Student: Which surface of the target, the chemotaxis protein CheX from Synergistales, does the binder cover?

Tutor: Mostly the face and edge of a beta sheet, with adjoining loops. All structures and binding effects here are computed, and none has been tested experimentally.

Student: The target sequence is: MELRETVPIAVKETLAMFNLSAQDAGEMEQGSLTSANQVNVLIGLTEGLRGNLMIGLSRSLAMTIASGMMGGMEVKEMDVMARSAIGELGNLVSASAVLKMEREETIQISPPTVAIGDRMFLMISRAPSTVIQFQVGSERLAIRFALE

The starting 93-residue minibinder is: SKNYKVYRIYDKKDKLIAIFTVKDGDLTMLLNGDYPFKKDEEEFAEAIEKLVEKGLSEEEVANGIVKIIEEYMEGVEKEDITVTVNGKKIKIN

Backbone model:
Amino acid sequence: MELRETVPIAVKETLAMFNLSAQDAGEMEQGSLTSANQVNVLIGLTEGLRGNLMIGLSRSLAMTIASGMMGGMEVKEMDVMARSAIGELGNLVSASAVLKMEREETIQISPPTVAIGDRMFLMISRAPSTVIQFQVGSERLAIRFALE
Amino acid sequence: SKNYKVYRIYDKKDKLIAIFTVKDGDLTMLLNGDYPFKKDEEEFAEAIEKLVEKGLSEEEVANGIVKIIEEYMEGVEKEDITVTVNGKKIKIN
């Protein structure tokens, strides 16, 4: 399976761990510089597959997931612990997505990089990127990736 | 590891300006819209891309990034910028 096929499966399975249901909300190709989300997790694909992957979330959804990862602790802001939890979400989704490709080579991913801002812009690669969008309740989640 | 570098660029009071990730010439940029461009965005992206392709040291790349940010973005002063690479603070000249 290709990454565009494994990503939706990985997202849905990972969010189900936190009692969240992701619904497909569209797929598109995007140019070099686009609007990002409020909470963004960057993952490099460094061995076995080359490229970049980003998970973009609303601030509210990120806090809900972080709470779930921290045993239900209330999360009022994206502090250091919440950012670490969302970084681990990035690891879980990315690792699941690449594992489901069933490549002979082990695919290595980078440590996650979390970036938060109200109005963020992204360029993942100078090549077009794939964007897969999901509806999670009233919130949105996007996966963006570009392979070399 | 040594081939994957994350440049975090902060203004005063740890406000994020940008993040650049670099691996073997692959560049990803996350830019804070609170720092609008005063010059062409595509020229900015090209300048950063060319800089990171030169095989320069982390310190040279960080200083080059700061120079380009100061030239292309509104409201940014070199003296207020802090750069880290993979969490390590880099001297800006």
């Amino acid at each position: 399976m290709e990454l565009r096929e494994t990503v939706p499966i990985a997202v849905k399975e990972t969010l189900a761990m936190f009692n969240l249901s992701a619904q497909d909300a569209g797929e598109m190709e995007q140019g070099s510089l686009t609007s990002a989300n409020q909470v963004n997790v960057l993952i490099g694909l460094t061995e076995g597959l080359r490229g970049n992957l980003m998970i973009g979330l609303s601030r509210s959804l990120a806090m809900t997931i972080a709470s779930g990862m921290m045993g239900g602790m209330e999360v009022k802001e994206m502090d250091v612990m919440a950012r670490s939890a969302i970084g681990e979400l990035g690891n879980l989704v990315s690792a699941s997505a690449v594992l489901k490709m069933e490549r002979e080579e082990t695919i290595q991913i980078s440590p996650p990089t979390v970036a938060i801002g109200d109005r963020m812009f992204l360029m993942i690669s100078r090549a077009p990127s794939t964007v897969i969008q999901f509806q999670v309740g009233s919130e949105r989640l996007a996966i963006r990736f570009a392979l070399e | 590891s040594k081939n994957y570098k994350v440049y975090r660029i902060y203004d005063k009071k740890d406000k994020l300006i940008a993040i650049f990730t670099v691996k073997d010439g692959d560049l990803t940029m996350l830019l804070n819209g609170d720092y609008p461009f005063k010059k062409d965005e595509e020229e900015f992206a090209e300048a950063i891309e060319k800089l990171v392709e030169k095989g320069l040291s982390e310190e040279e790349v960080a200083n080059g990034i700061v120079k380009i940010i100061e030239e292309y973005m509104e409201g940014v002063e070199k003296e207020d910028i802090t750069v880290t690479v993979n969490g390590k603070k880099i001297k800006i000249n």

How do they meet?

Tutor: The binder's third strand pairs with the target's edge strand through backbone hydrogen bonds to F121 and M123, while its first two strands lie over target T113 and A115. Each candidate alters the working design, the best so far, and replaces it only if it does better.

Student: Take R8F with E42Q. Binder R8 hydrogen-bonds to the backbone of target V114, and helix residue E42 forms a salt bridge with target R126.

Tutor: Predicted affinity decreases. F8 rests against target T113, and Q42 finds no lasting partner. Giving up both polar links may cost more than the ring returns.

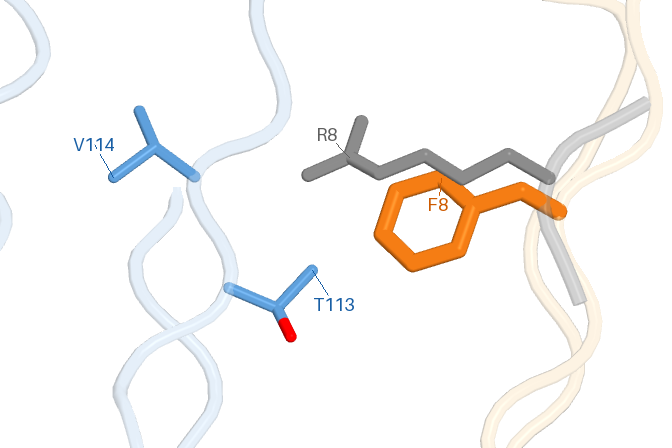
R8F near target T113 and V114, with the old side chain gray, the new one orange and target residues blue. Throughout, dashed lines are the polar contacts of just the one model drawn; the description keeps to bonds found in a majority of the models.

Student: What about L27M and G33L? Binder L27 touches target M123, and loop residue G33 bonds to target R119 through its backbone.

Tutor: Predicted binding is stronger, and both changes enter the working design. M27 still touches M123. The new leucine keeps the backbone pairing and lies against target R119 and F121, while binder L31, F37 and E41 also reach F121. Covering that aromatic ring plausibly helps.

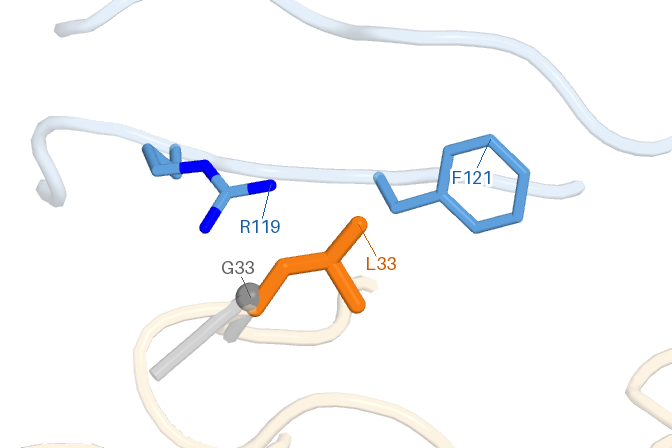
G33L beside target R119 and F121.

Student: D26Y comes with L31K. Binder D26 sits near the like-charged target E148, and L31 pairs with target F121 and touches its side chain.

Tutor: Computed binding goes down. Y26 spreads over target G51, N52, R126 and E148, but K31 retains only the backbone pairing. A charge beside the greasy F121 may outweigh the tyrosine's gains.

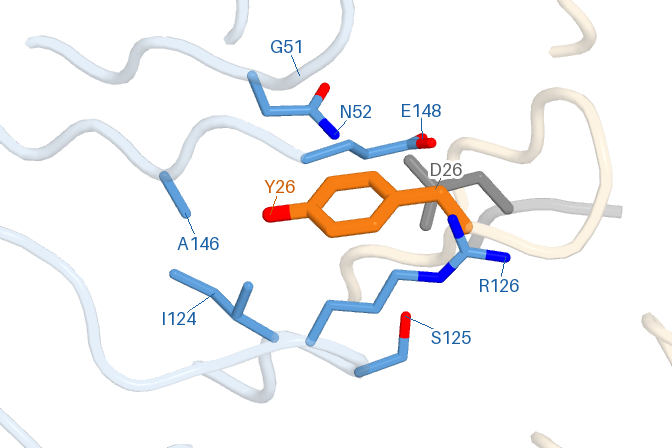
D26Y among target G51, N52, R126 and E148.

Student: And V6I with E49F? Binder V6 grazes target T113, and E49 makes a salt bridge with target R126.

Tutor: This is a poorer predicted binder. I6 meets T113 more fully and F49 touches target M123 and R126, but the salt bridge is gone, a possible cause.

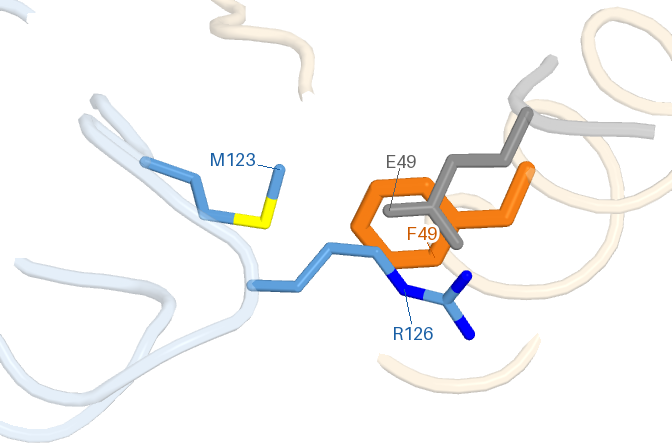
E49F near target M123 and R126.

Student: Consider Y4F and N32L. Binder Y4 lies against target S110, and N32 against target M120.

Tutor: Predicted affinity decreases sharply, and the binder shifts position. F4 touches target G44 and T46, while L32 leaves M120 and pairs with the backbone of target F121. Either lost polar group might have helped seat the binder.

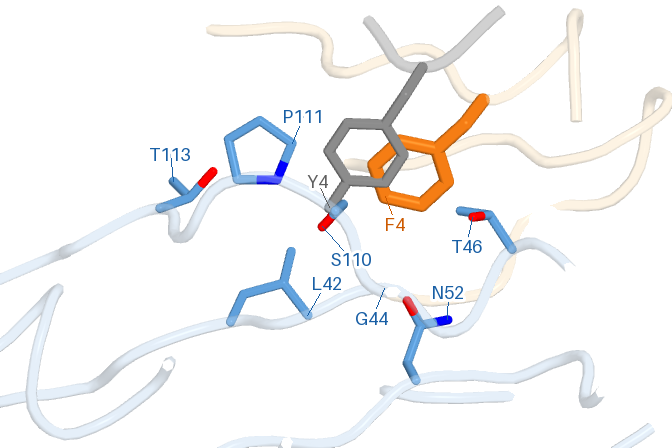
Y4F near target G44, T46 and S110.

Student: How do L31I and L33G fare? Both binder leucines touch target F121, and binder L33 also covers target R119.

Tutor: Predicted binding is much weaker. The backbone pairing survives, but neither new residue covers F121, and binder F37 and E41 lose it too. Exposing that ring again is a likely cause.

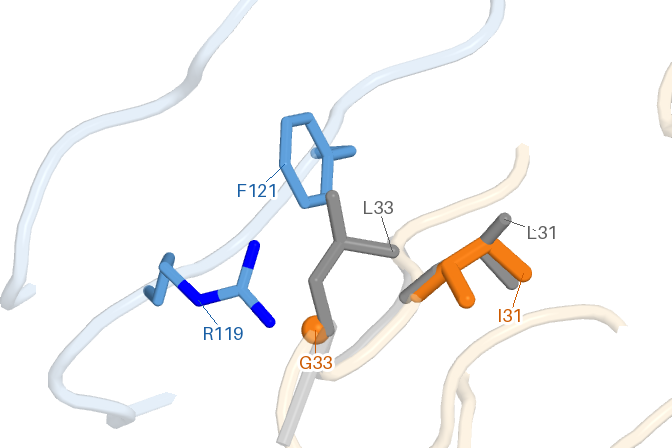
L31I and L33G beside target R119 and F121.

Student: Suppose L31I comes with K23Q instead. Binder L31 touches target F121, and K23 leans on target T46.

Tutor: That pair is predicted to boost binding, so both are kept. Q23 hydrogen-bonds to the backbone of target L45, and I31 keeps only its backbone pairing. Binder Y4 gains a bond to the backbone of target G44, and M27 pairs with target S125. Neutral glutamine may suit a spot near the positive target R50. Since I31 is tolerated here, L33G probably drove the previous loss.

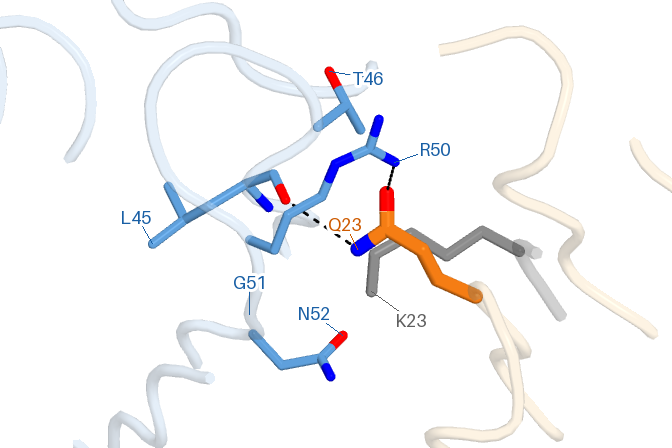
K23Q among target L45, T46 and R50.

Student: Then R8Q and E41P? Binder R8 by now has no stable contact, and E41 touches target F121.

Tutor: Predicted affinity increases, and the working design takes both. Q8 settles against target T113, P41 only skims target M123, and binder D24 reaches target E148. Glutamine may fit here better than a long arginine or the phenylalanine tried earlier, though the contacts explain little and proline could share the credit.

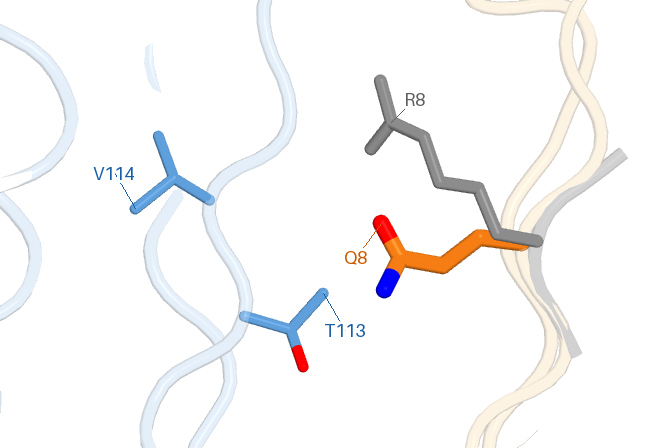
R8Q near target T113 and V114.

Student: What of Y4H with L30A? Binder Y4 bonds to target G44 and touches T46 and S110. Binder L30 nestles among target N40, L42, M54, M120 and L122.

Tutor: Computed binding goes down. H4 loses the G44 bond, and A30 hardly reaches its neighbors. Alanine probably leaves this largely hydrophobic pocket underfilled.

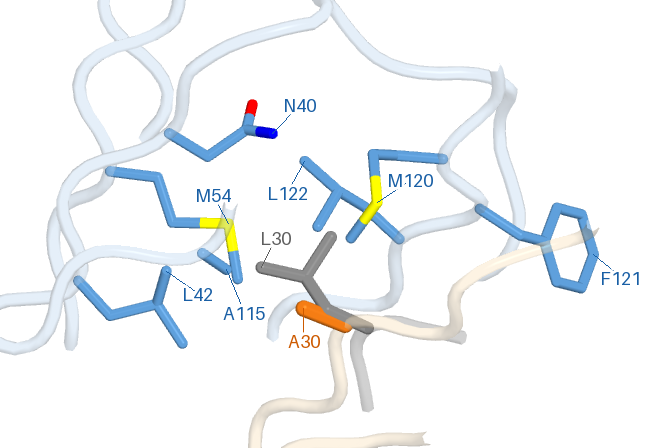
L30A among target N40, L42, M54, M120 and L122.

Student: M27V is paired with L30E. Binder M27 makes backbone bonds to target S125, and L30 occupies that pocket.

Tutor: Predicted affinity decreases steeply. V27 preserves the bonds, but E30 holds only target M54. Placing a carboxylate among nonpolar side chains is probably costly.

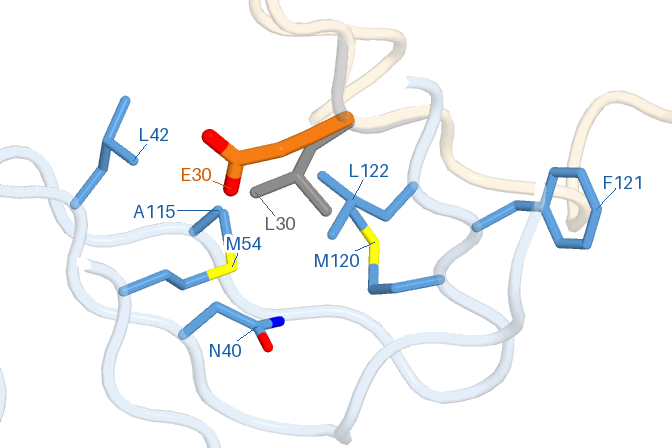
L30E near target L42, M54, M120 and L122.

Student: And Y4F with V6F? Binder Y4 has its bond to target G44, and V6 now rests on target T113.

Tutor: This is a far poorer predicted binder. Lacking the hydroxyl, F4 makes no G44 bond, and it also leaves target S110. F6 trades T113 for target L42. The missing bond and the added bulk could each matter.

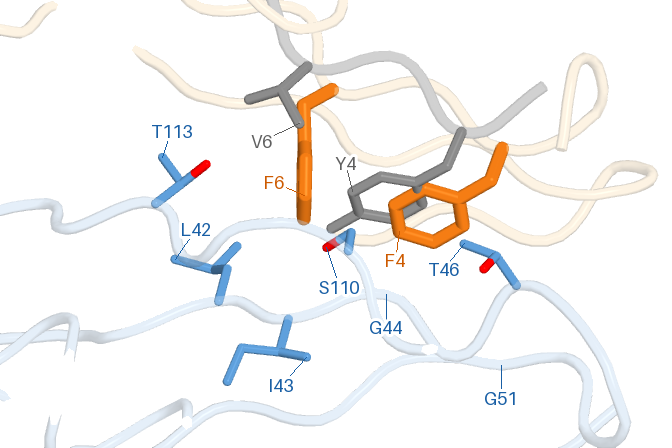
Y4F and V6F near target L42, G44, S110 and T113.

Student: How about D26E and I31L? Binder D26 now forms a salt bridge with target R126, near E148, and I31 pairs with target F121.

Tutor: Predicted binding is about the same, so neither is adopted. E26 touches R126 and E148 without the salt bridge, while L31 keeps the pairing and reaches target M123. Gains and losses may cancel.

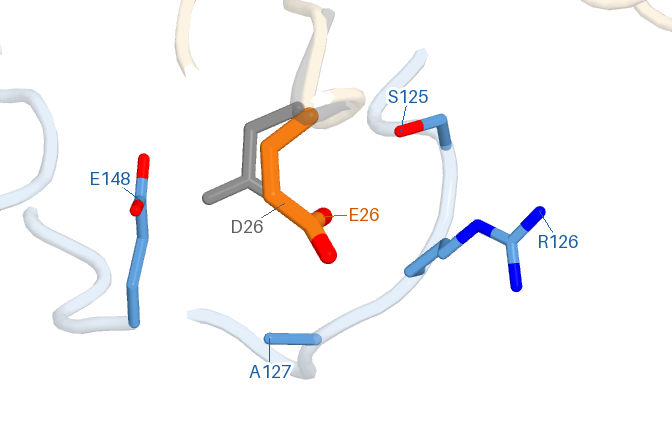
D26E between target R126 and E148.

Student: Take T28S with L30F. Binder T28 lightly brushes target L42, N52, L122 and M123, beside L30 in its pocket.

Tutor: They are predicted to diminish binding. S28 touches target I124, and F30 keeps the pocket contacts and adds target A115. However, binder Y4 loses its G44 bond and Q23 loses one to target G51. The larger ring may nudge the binder out of place.

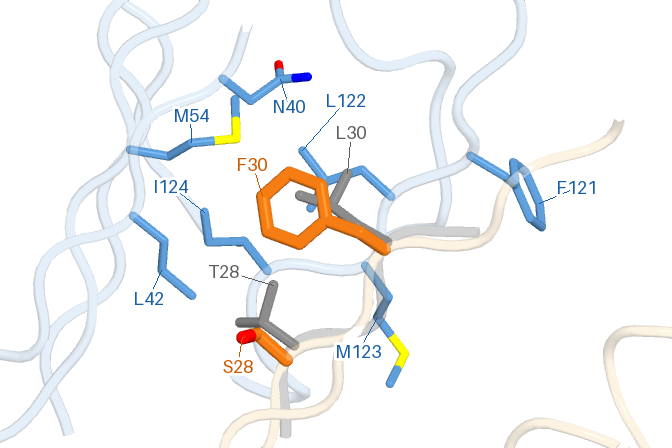
L30F and T28S near target L42, M54, L122 and I124.

Student: What happens with L16I and P41T? Binder L16 rests on target A115, and P41 skims target M123.

Tutor: Computed binding is essentially unchanged, and the working design stays. I16 leaves A115 and just grazes target I116 and M120, while T41 remains marginal. Both positions seem to tolerate modest changes.

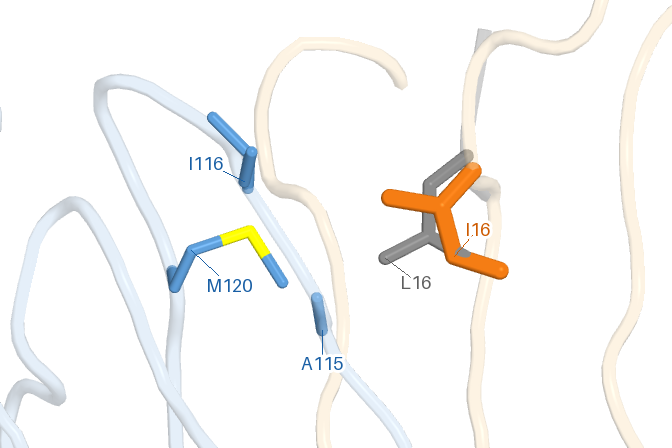
L16I near target A115, I116 and M120.

Student: And L16R with N32S? Those binder residues touch target A115 and M120, respectively.

Tutor: Predicted binding is far weaker. R16 keeps A115 and bonds to the backbone of target V114, but S32 scarcely reaches M120, and binder V6 and Q8 leave target T113. Arginine may disturb its neighbors, or serine may be too short.

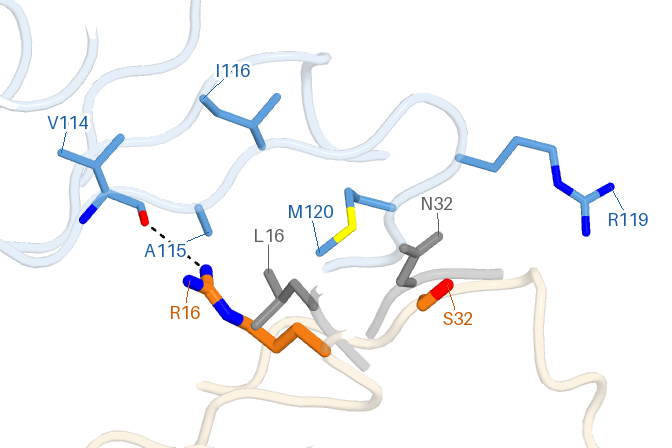
L16R and N32S near target V114, A115 and M120.

Student: Consider Q23K with M27V. Binder Q23 bonds to the backbones of target L45 and G51, and M27 pairs with target S125.

Tutor: Computed binding goes down sharply. K23 loses those bonds and brings positive charge near target R50, a likely penalty. V27 keeps its pairing, yet both candidates carrying it fall heavily, so it may contribute in a way the contacts do not reveal.

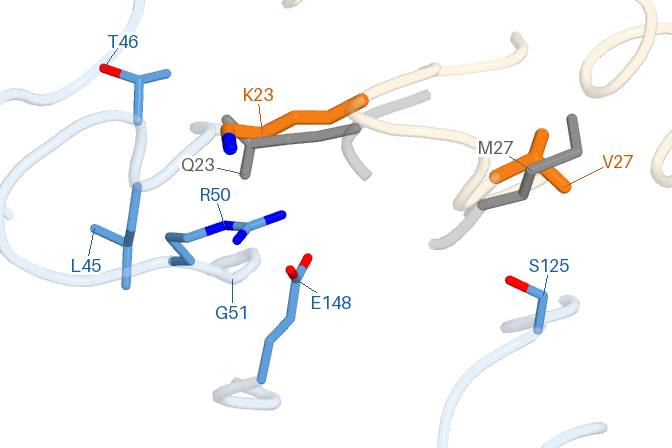
Q23K and M27V near target L45, R50, G51 and S125.

Student: What about Y4H with L16Y? Binder Y4 bonds to target G44 and touches S110, while L16 lies on target A115.

Tutor: Predicted affinity decreases greatly. H4 loses the bond and S110. Y16 keeps A115 and bonds to the backbone of target V114, as arginine did. Histidine may be too short for its role, and tyrosine too bulky at 16.

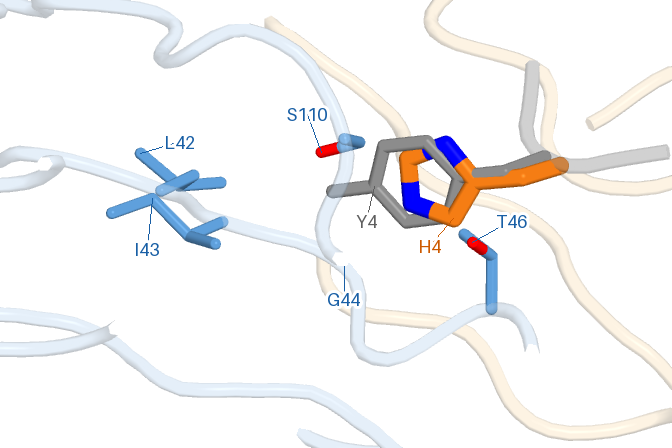
Y4H near target G44, T46 and S110.

Student: Which design is best overall?

Tutor: The one carrying R8Q, K23Q, L27M, L31I, G33L and E41P, a far better predicted binder than the start.

Its sequence is: SKNYKVYQIYDKKDKLIAIFTVQDGDMTMLINLDYPFKKDPEEFAEAIEKLVEKGLSEEEVANGIVKIIEEYMEGVEKEDITVTVNGKKIKIN

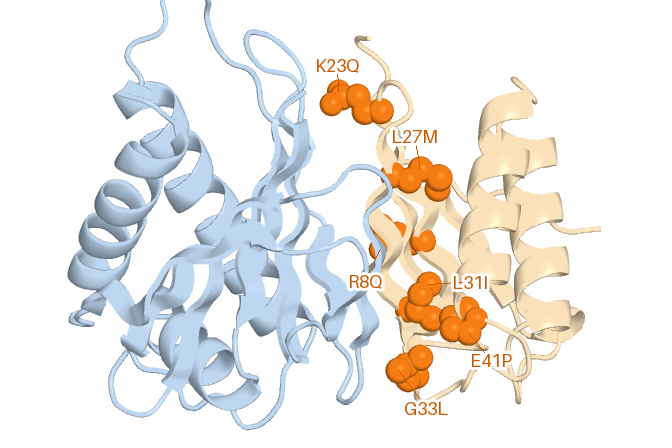
The final complex, with the target pale blue, the binder pale orange and side chains that differ from the start as orange spheres.

Student: So what does this target want from a binder?

Tutor: The predictions favor a strand that pairs with the target's edge, using binder positions 27, 29, 31 and 33 against target S125, M123, F121 and R119. They favor leucine at binder 30 for the pocket around target L42, M54 and L122, and leucine at binder 33 over F121, with leucine or isoleucine at 31. Among the binder's polar groups, they favor Y4 bonding to target G44, neutral Q23 bonding to target L45 and G51, and N32 against target M120. Modest side chains at binder 6, 8 and 16 seem to suit target T113 and A115.

They disfavor small, charged or aromatic replacements at binder 30, glycine at 33, valine at 27, lysine at 23 or 31, bulky residues at 16, and replacing Y4. Because the changes come in pairs, each preference is an inference, and extra contacts alone do not ensure stronger predicted binding.